User: The target is UPF0102 protein BUL40_00020: MGQHNEFGRQGEQLAVDFLNKKGYRILERNYRYLKAEIDILALKEDTLAVVEVKTRSSNYLQDILETVSSKKMKLLVAAADNYITNIDLDLDVRFDVITILKEKQGFKINHVENAFYHF

The starting nanobody, numbered sequentially along its chain, is: EVQLVESGGGLVQAGGSLRLSCAASGFTFSSHEMGWYRQAPGKQRVVVASINTGGGIWYPDSVKGRFTISRDNAKNTVYLQMNSLKPEDTAVYYCAKWHYGNTYELHWGQGTQVTVSS

Modelled complex:
């Protein structure tokens, strides 16, 4: 576990705390199905948010949007579908990104709802 | 420049209490959500209390019923009353502020050590 991995884990915790404070209930972290991994599954009202967390030490917002390939999207959809199959709720699935940018005295947190479109 | 200065940490026996204070400056205190994070050795820094500008309060289940956050806008100060302390509450406690804008900006202070002995 290098310093980079520790930074990523802190970023994920910040995203969890942010979602909790915004009224989401965290259902799973690091949910794995086959070759897919969902960073956070969070529920608010009838919406299941499939959240990808990106942590960075620089301002590369453009790069975050460019890193979601159609292959990764298919993996995330499969994992979300598997999760939903195991619960008896009628939920709308939304694919989100939370970006965590490290700053001098703390972090900047940005939540992009519906960040993943059909590709 | 934003400054958040924590005080009130120390050594306390399990079951005891401590009151933390955070003196804030360098921003309009009454327009910011304030809170407390803690970081135990080898763990991530996690939120343990927040209080918004309208007085709305949030706690995680791990401290709910034991910790109480409050703020005094006239003194630019946020407090954390910690009761029924357990050894697992041992951590560095950080005062935090959130800025409302296009993004959420989180800032922390220097921290104050709380040690709960069995």
């Amino acid at each position: 576990m290098g310093q980079h991995n520790e930074f990523g884990r802190q970023g994920e915790q910040l995203a969890v705390d942010f979602l909790n404070k915004k009224g989401y209930r965290i259902l799973e972290r690091n949910y794995r199905y086959l070759k897919a991994e969902i960073d956070i599954l969070a529920l608010k009202e009838d919406t299941l948010a499939v959240v990808e967390v990106k942590t960075r030490s620089s301002n590369y917002l453009q790069d975050i949007l460019e890193t979601v390939s159609s292959k990764k999207m298919k993996l995330l959809v499969a994992a979300a579908d598997n999760y939903i199959t195991n619960i008896d709720l009628d939920l709308d699935v939304r694919f989100d990104v939370i970006t965590i940018l490290k700053e001098k005295q703390g972090f900047k947190i940005n939540h992009v709802e519906n960040a993943f479109y059909h590709f | 420049e934003v400054q958040l200065v924590e005080s009130g940490g120390g050594l306390v026996q399990a079951g005891g209490s401590l009151r933390l204070s955070c003196a804030a400056s360098g921003f309009t205190f009454s327009s910011h959500e304030m809170g407390w994070y803690r970081q135990a050795p080898g763990k991530q820094r996690v939120v343990v209390a927040s209080i918004n500008t309208g007085g709305g309060i949030w706690y995680p289940d791990s401290v709910k019923g034991r910790f109480t956050i409050s703020r005094d806008n006239a003194k630019n100060t946020v407090y954390l009353q910690m009761n029924s302390l357990k050894p697992e509450d041992t951590a560095v406690y950080y005062c935090a502020k959130w800025h409302y804008g296009n993004t959420y900006e989180l800032h922390w202070g220097q921290g104050t050590q709380v040690t709960v002995s069995s």

Expert: Every structure and binding effect discussed here is computed rather than measured.

User: Is binding better after changing the binder's E to R at position 33, S to T at 50 and T to V at 103, or not?

Expert: Predicted binding is far worse, so the starting nanobody remains the baseline. Its E33, in CDR1, forms a salt bridge with target K21, which S50 grazes, while T103 rests on target N110. Arginine may repel that lysine, but the variant has no reliable pose to confirm this.

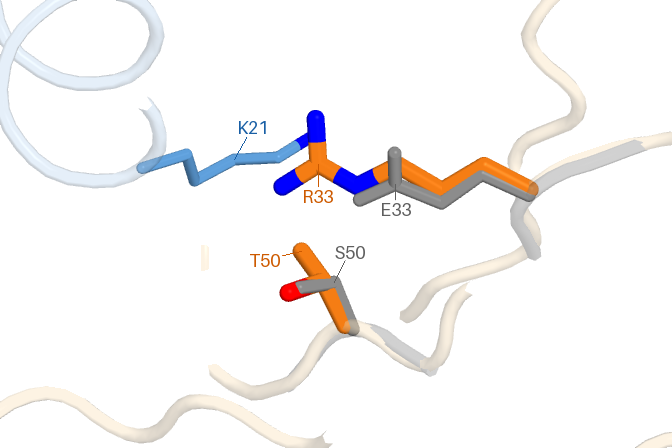
E to R at position 33 and S to T at 50 are overlaid on the baseline pose near target K21, with old side chains gray, new ones orange and target residues blue. The close-ups each come from a single predicted structure, whose polar contacts are dashed; some don't hold up in repeat predictions, and the text doesn't count them.

User: How would S to M at position 50, W to P at 58 and W to V at 98 change engagement with the target?

Expert: They greatly weaken predicted engagement. In the baseline, W58 lies against target N20 and K21, and W98 also meets K21. Removing both large rings could strip away that packing, though the new contacts are uncertain.

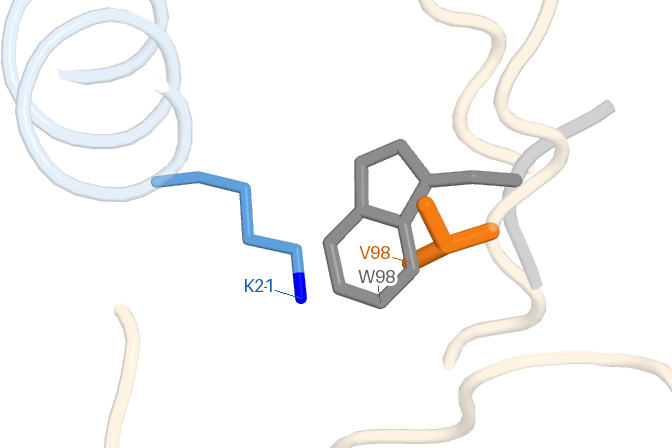
W to V at position 98 is shown with target K21.

User: Does the design with E to D at position 33, T to S at 103 and Y to W at 104 lose affinity?

Expert: Yes, predicted affinity is lost. Binder Y104, in CDR3, touches target F18, hydrogen-bonds to K22 and pairs backbones with I109. Tryptophan might fit poorly there, or the shorter D33 might miss target K21; the variant cannot be placed with confidence.

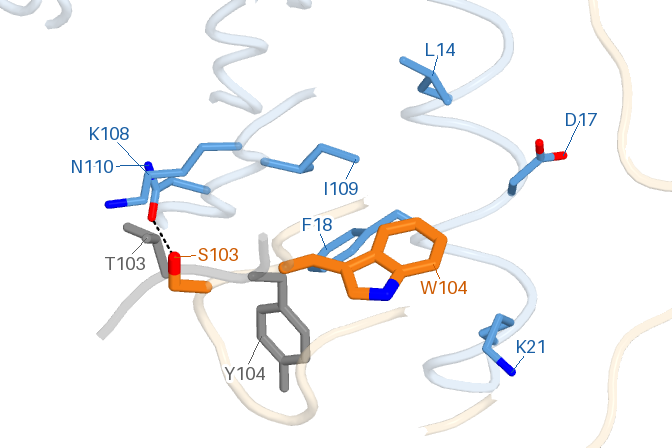
Y to W at position 104 and T to S at 103 appear near target F18, I109 and N110.

User: Do H to Y at position 32, G to S at 56 and W to Y at 58 hurt binding?

Expert: No, they are predicted to help, and this becomes the baseline. Binder Y58, in CDR2, covers target N20 and K21 as tryptophan does, and the other two positions make no lasting contact before or after. The contacts don't explain the gain.

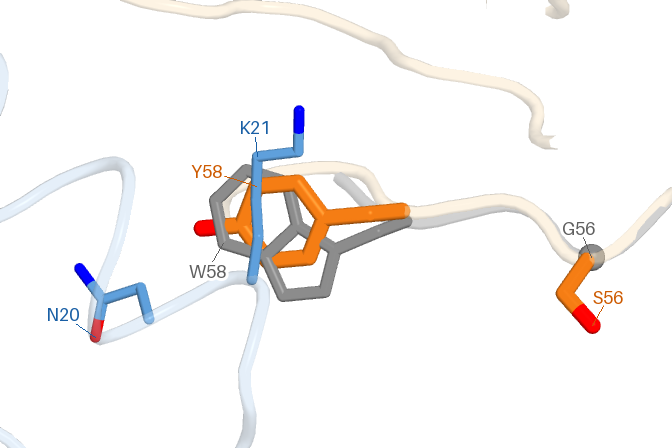
W to Y at position 58 and G to S at 56 appear with target N20 and K21.

User: Would I regret ordering Y to V at position 58 with Y to T at 104, binding-wise?

Expert: Probably; predicted binding gets far worse. The binder gives up one ring against target N20 and K21 and another against F18. Small branched side chains plausibly cannot cover those surfaces, although no dependable pose emerges.

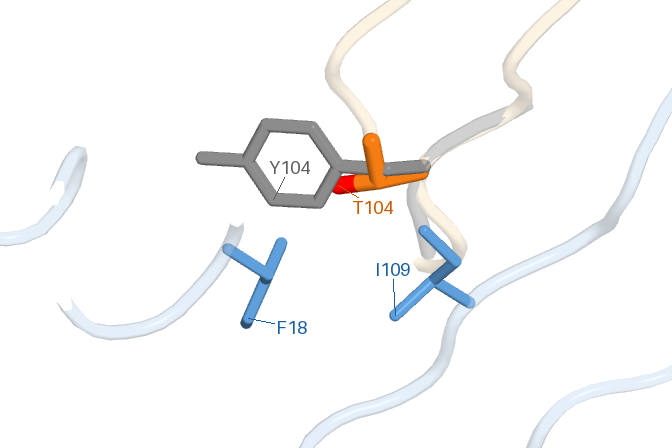
Y to T at position 104 is shown with target F18 and I109.

User: Do E to K at position 33, W to Y at 98 and H to R at 107 strengthen or weaken the complex?

Expert: They weaken the modelled complex greatly, leaving its geometry uncertain. Baseline W98 sits against target F18 and I109, and H107 against target Q105. Binder E33 again becomes positive beside target K21, so repulsion is a reasonable suspect.

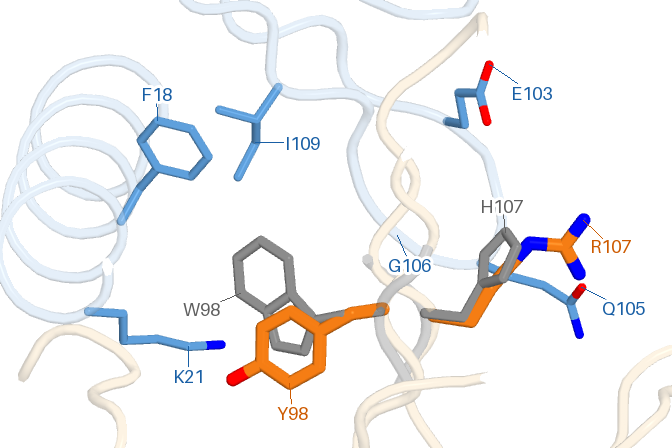
W to Y at position 98 and H to R at 107 are overlaid on the baseline pose near target F18, Q105 and I109.

User: Is binding better after W to Q at position 98 and N to G at 102, or not?

Expert: Far better in the prediction, and both carry forward. Binder Q98 trades packing against target F18 and I109 for a hydrogen bond to K21, while position 102 stays peripheral. Binder Y104 now also bonds to K21 and rests on I109, and W108 meets target G106, though E105 loses its salt bridge to target K108. A smaller, polar residue at 98 may let the loop settle around the lysine, but glycine's flexibility could contribute too.

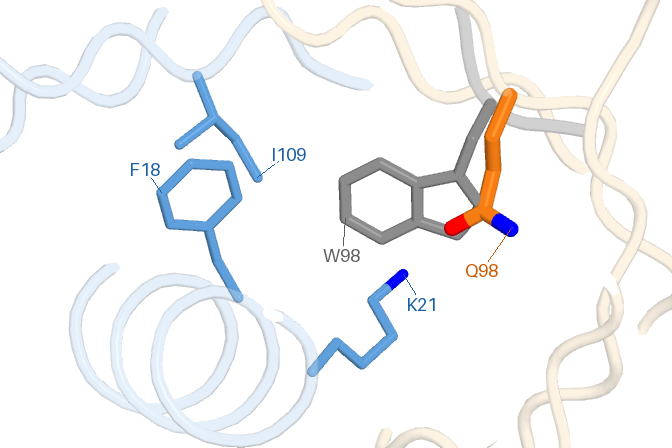
W to Q at position 98 is shown with target F18, K21 and I109.

User: How would T to D at position 103 and Y to M at 104 change engagement?

Expert: They weaken predicted engagement. Binder M104 keeps tyrosine's contacts with target F18 and I109 but loses the hydrogen bond to K21. New packing, by D103 against target N110 and binder Y100 against target F18 and K21, apparently doesn't compensate.

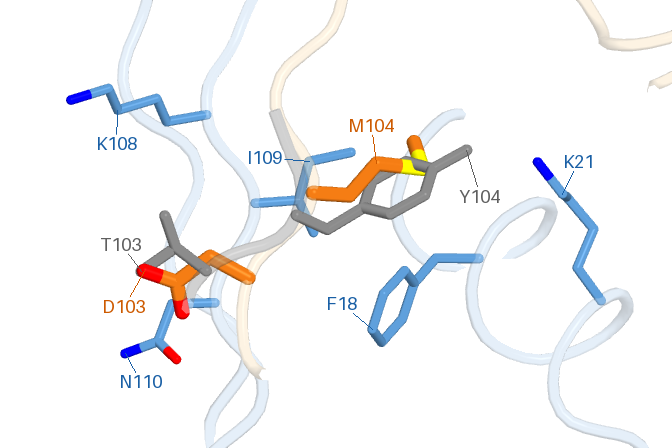
Y to M at position 104 and T to D at 103 appear near target F18, K21, I109 and N110.

User: Does the design with S to H at position 50, T to S at 103 and Y to F at 104 lose affinity?

Expert: Yes, a large loss is predicted. Binder F104 still lies on target F18 and I109 but lacks the hydroxyl that bonds to K21. Binder H50 now presses against that lysine, and S103 against target K108. Both the missing hydroxyl and crowding by histidine could matter.

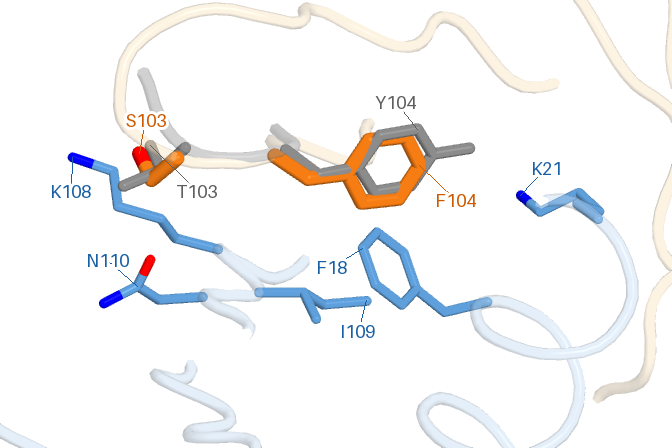
Y to F at position 104 and T to S at 103 appear near target F18, K21, K108 and I109.

User: Do S to D at position 50, I to T at 57 and Q to E at 98 hurt binding?

Expert: No, they help predicted binding, and all three join the baseline. Binder D50 and E98 each form a salt bridge with target K21, replacing a glancing contact and a hydrogen bond, while binder E33 loses its own bridge. Position 57 has no steady contact either way. Flanking the positive lysine with carboxylates likely explains the gain, though neither acid is tested alone.

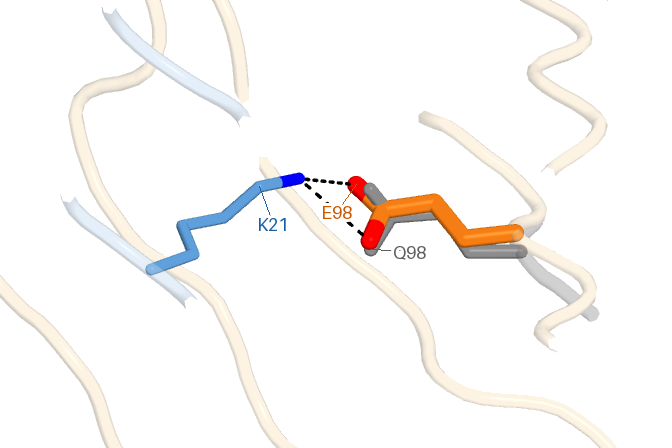
Q to E at position 98 is shown with target K21.

User: Would I regret ordering D to L at position 50, Y to D at 58 and E to D at 105?

Expert: Probably; computed binding is far worse, with no trustworthy pose. Leucine cannot replace D50's salt bridge to target K21, and aspartate lacks Y58's broad surface for target N20 and K21. Shortening binder E105 may also disturb its contact with target K108.

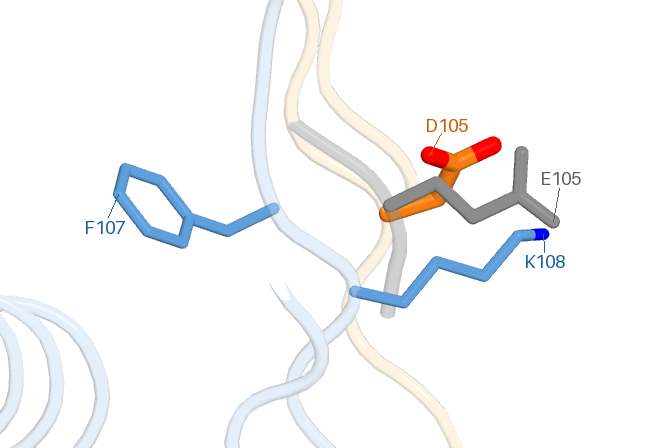
E to D at position 105 is shown with target F107 and K108.

User: Do E to R at position 98, Y to N at 104 and L to F at 106 strengthen or weaken the complex?

Expert: They are expected to weaken it severely. Arginine puts a positive charge where E98 pairs with target K21, and asparagine removes the ring lying on target F18 and I109. With the pose unresolved, it is unclear whether position 106 keeps its backbone bond to target F107.

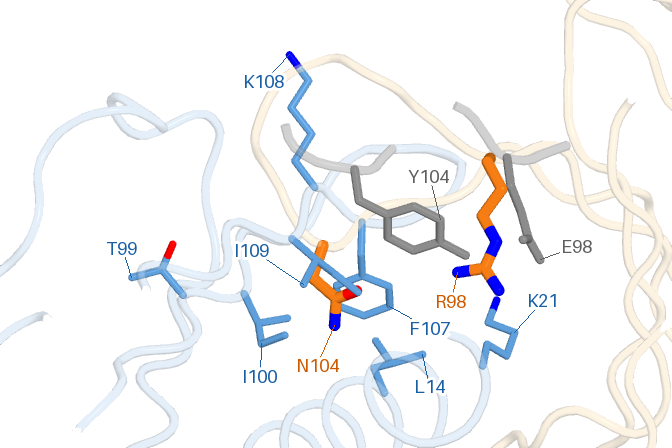
Y to N at position 104 and E to R at 98 are overlaid on the baseline pose near target K21 and I109.

User: Is binding better after Y to H at position 32, S to G at 56 and Y to W at 58, or not?

Expert: Not better; predicted binding is about the same, and the baseline stays. Either ring at 58 covers target N20 and K21, and positions 32 and 56 still make no steady contact. This undoes an earlier helpful trio at no clear cost, perhaps because the newer bonds to K21 make it dispensable.

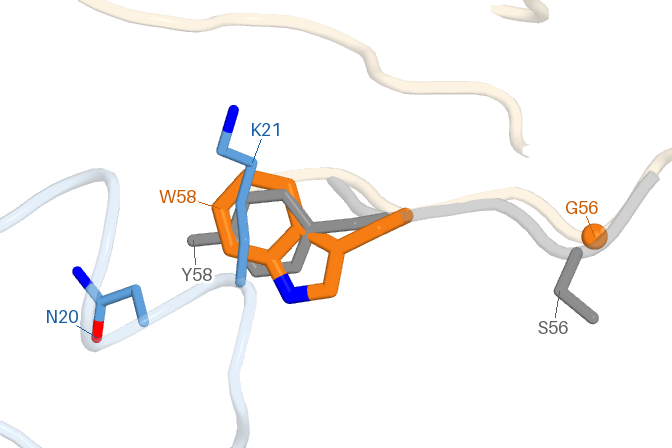
Y to W at position 58 and S to G at 56 appear with target N20 and K21.

User: How would E to Q at position 98, G to E at 102 and Y to Q at 104 change engagement?

Expert: They weaken modelled engagement. Binder position 98 drops from a salt bridge to a hydrogen bond with target K21. Q104 loses tyrosine's bond to that lysine while still touching target F18 and I109, and E102, like glycine, only skims target N110. A looser hold on K21 seems the likeliest cause.

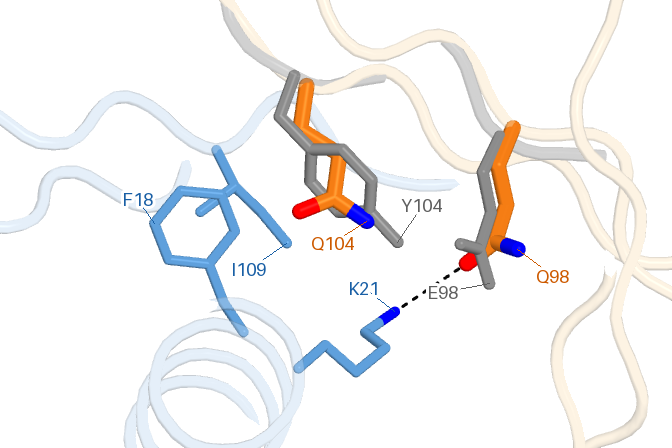
Y to Q at position 104 and E to Q at 98 appear with target F18, K21 and I109.

User: Does the design with Y to L at position 58, E to H at 98 and E to D at 105 lose affinity?

Expert: Yes, predicted affinity falls sharply. Histidine lacks the negative charge E98 offers target K21, leucine replaces the flat ring against target N20 and K21, and aspartate shortens the reach toward target K108. Without a credible pose, their effects remain conjecture.

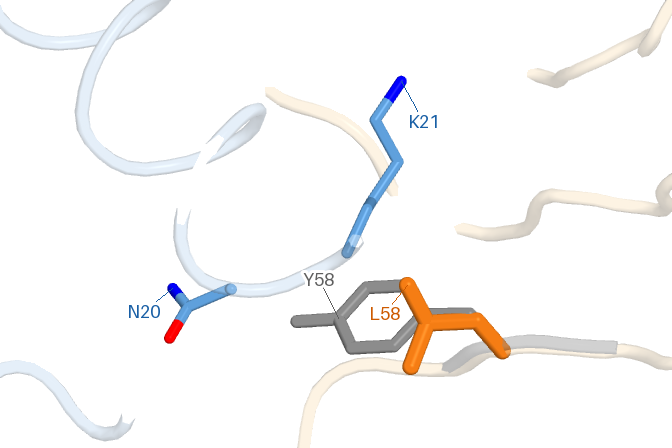
Y to L at position 58 is overlaid on the baseline pose beside target N20 and K21.

User: Do D to Q at position 50 and H to W at 107 hurt binding?

Expert: Yes, they badly hurt predicted binding. Binder Q50 touches target K21 without aspartate's salt bridge, while W107 meets target Q105 as histidine does. Binder Y58 also loses its packing against target N20 and K21, though Y100 gains contact with K21. The damage may therefore extend beyond the missing charge.

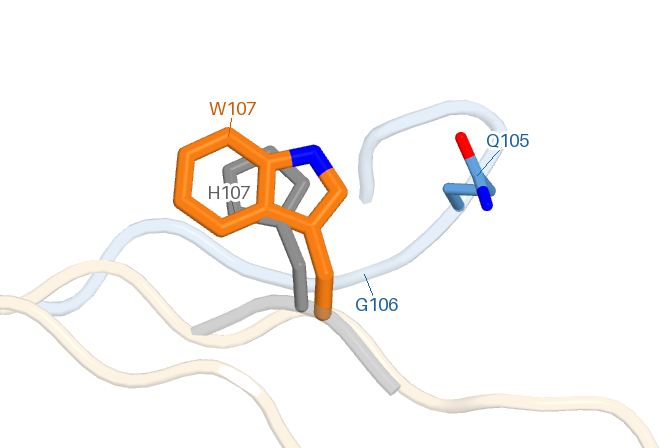
H to W at position 107 is shown with target Q105 and G106.

User: Would I regret ordering D to Y at position 50, Y to F at 104 and L to F at 106?

Expert: Probably; predicted binding gets worse. Target K21 loses its salt bridge from position 50 and its hydrogen bond from 104. Binder F106 adds packing against target L14, F107 and I109, Y100 reaches target K22, and E105 bridges to target K108. These additions seem insufficient to offset the lost bonds.

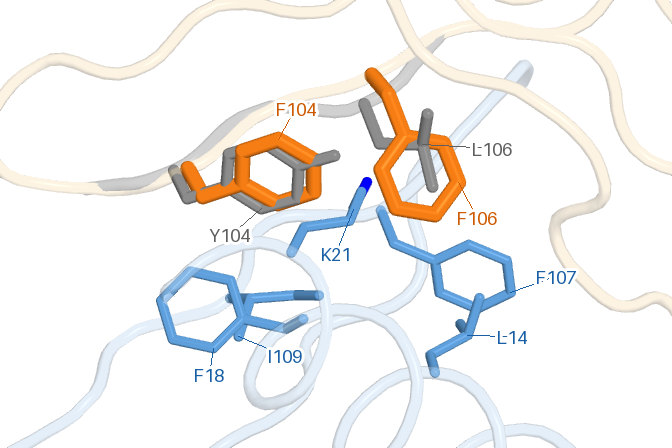
Y to F at position 104 and L to F at 106 appear near target L14, F18, K21, F107 and I109.

User: Do Y to L at position 100 and Y to R at 104 strengthen or weaken the complex?

Expert: They greatly weaken the predicted complex. Binder R104 keeps the backbone bond to target I109 but stops packing against it, and brings positive charge close to target K21, which probably repels it. The hydrogen bonds from binder Y104 and Y37 to that lysine disappear, as does position 100's light contact with target F18 and K21.

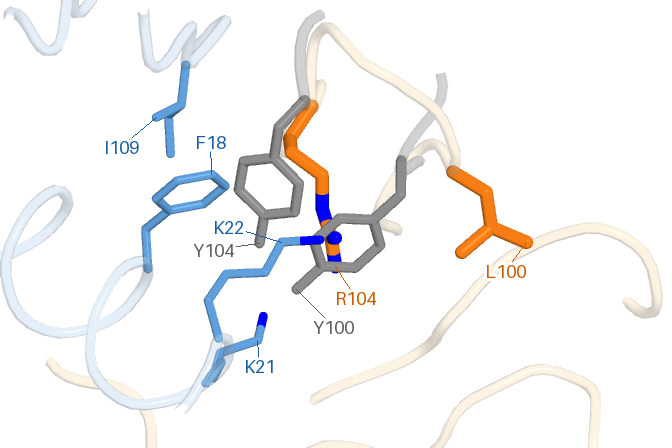
Y to R at position 104 and Y to L at 100 appear near target F18, K21, K22 and I109.

User: Is binding better after Y to I at position 104 and L to Y at 106, or not?

Expert: No, it is predicted to be worse. Binder I104 retains the contact with target F18 and the backbone pairing, but loses the K21 hydrogen bond and I109 packing. Binder Y106 picks up contact with I109 and E105 bridges to target K108, apparently without making up the difference.

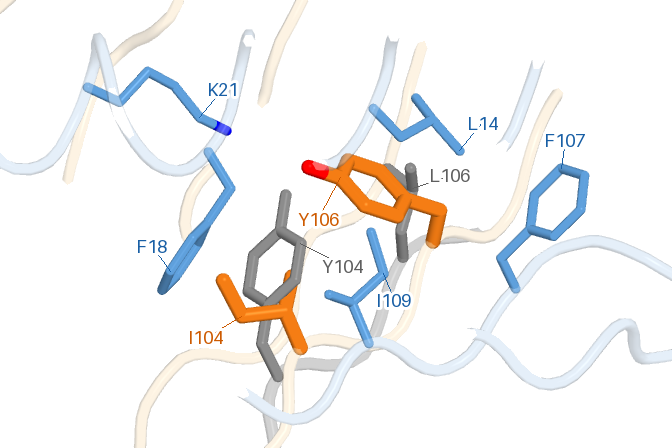
Y to I at position 104 and L to Y at 106 appear near target F18, K21, F107 and I109.

User: Which design is best overall?

Expert: The baseline carrying Y32, D50, S56, T57, Y58, E98 and G102, which is predicted to bind far better than the start: EVQLVESGGGLVQAGGSLRLSCAASGFTFSSYEMGWYRQAPGKQRVVVADINTGGSTYYPDSVKGRFTISRDNAKNTVYLQMNSLKPEDTAVYYCAKEHYGGTYELHWGQGTQVTVSS

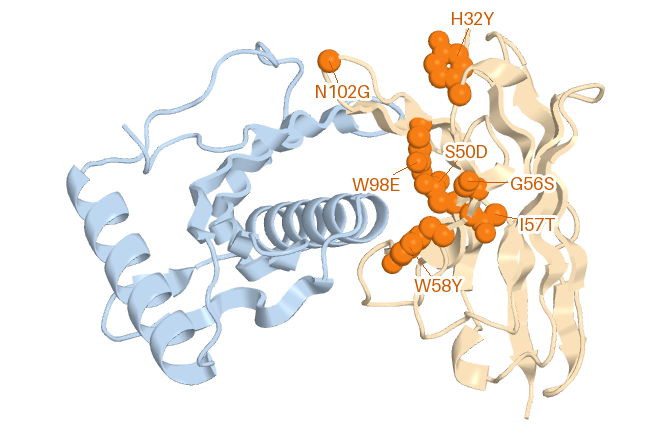
The whole final complex shows the target in pale blue, the binder in pale orange and side chains that differ from the start as orange spheres.

User: What does this target want from a binder?

Expert: The predictions favor surrounding target K21 with acids at binder positions 50 and 98 and tyrosine hydroxyls at 37 and 104. Y104 also covers target F18 and I109, and every design replacing it fares worse. Position 58 suits tyrosine or tryptophan against target N20 and K21.

They also favor designs that pair the backbones of binder 104, 106 and 108 with target I109, F107 and Q105. Binder W108 rests on target L14 and F107, and framework residues 44 to 47 lie along the target helix from R9 to D17, though these side chains go untested.

The predictions argue against positive charge near K21, nonaromatic residues at 58, and trading bonds to K21 for extra packing elsewhere. Because the substitutions come in groups, each preference is an inference.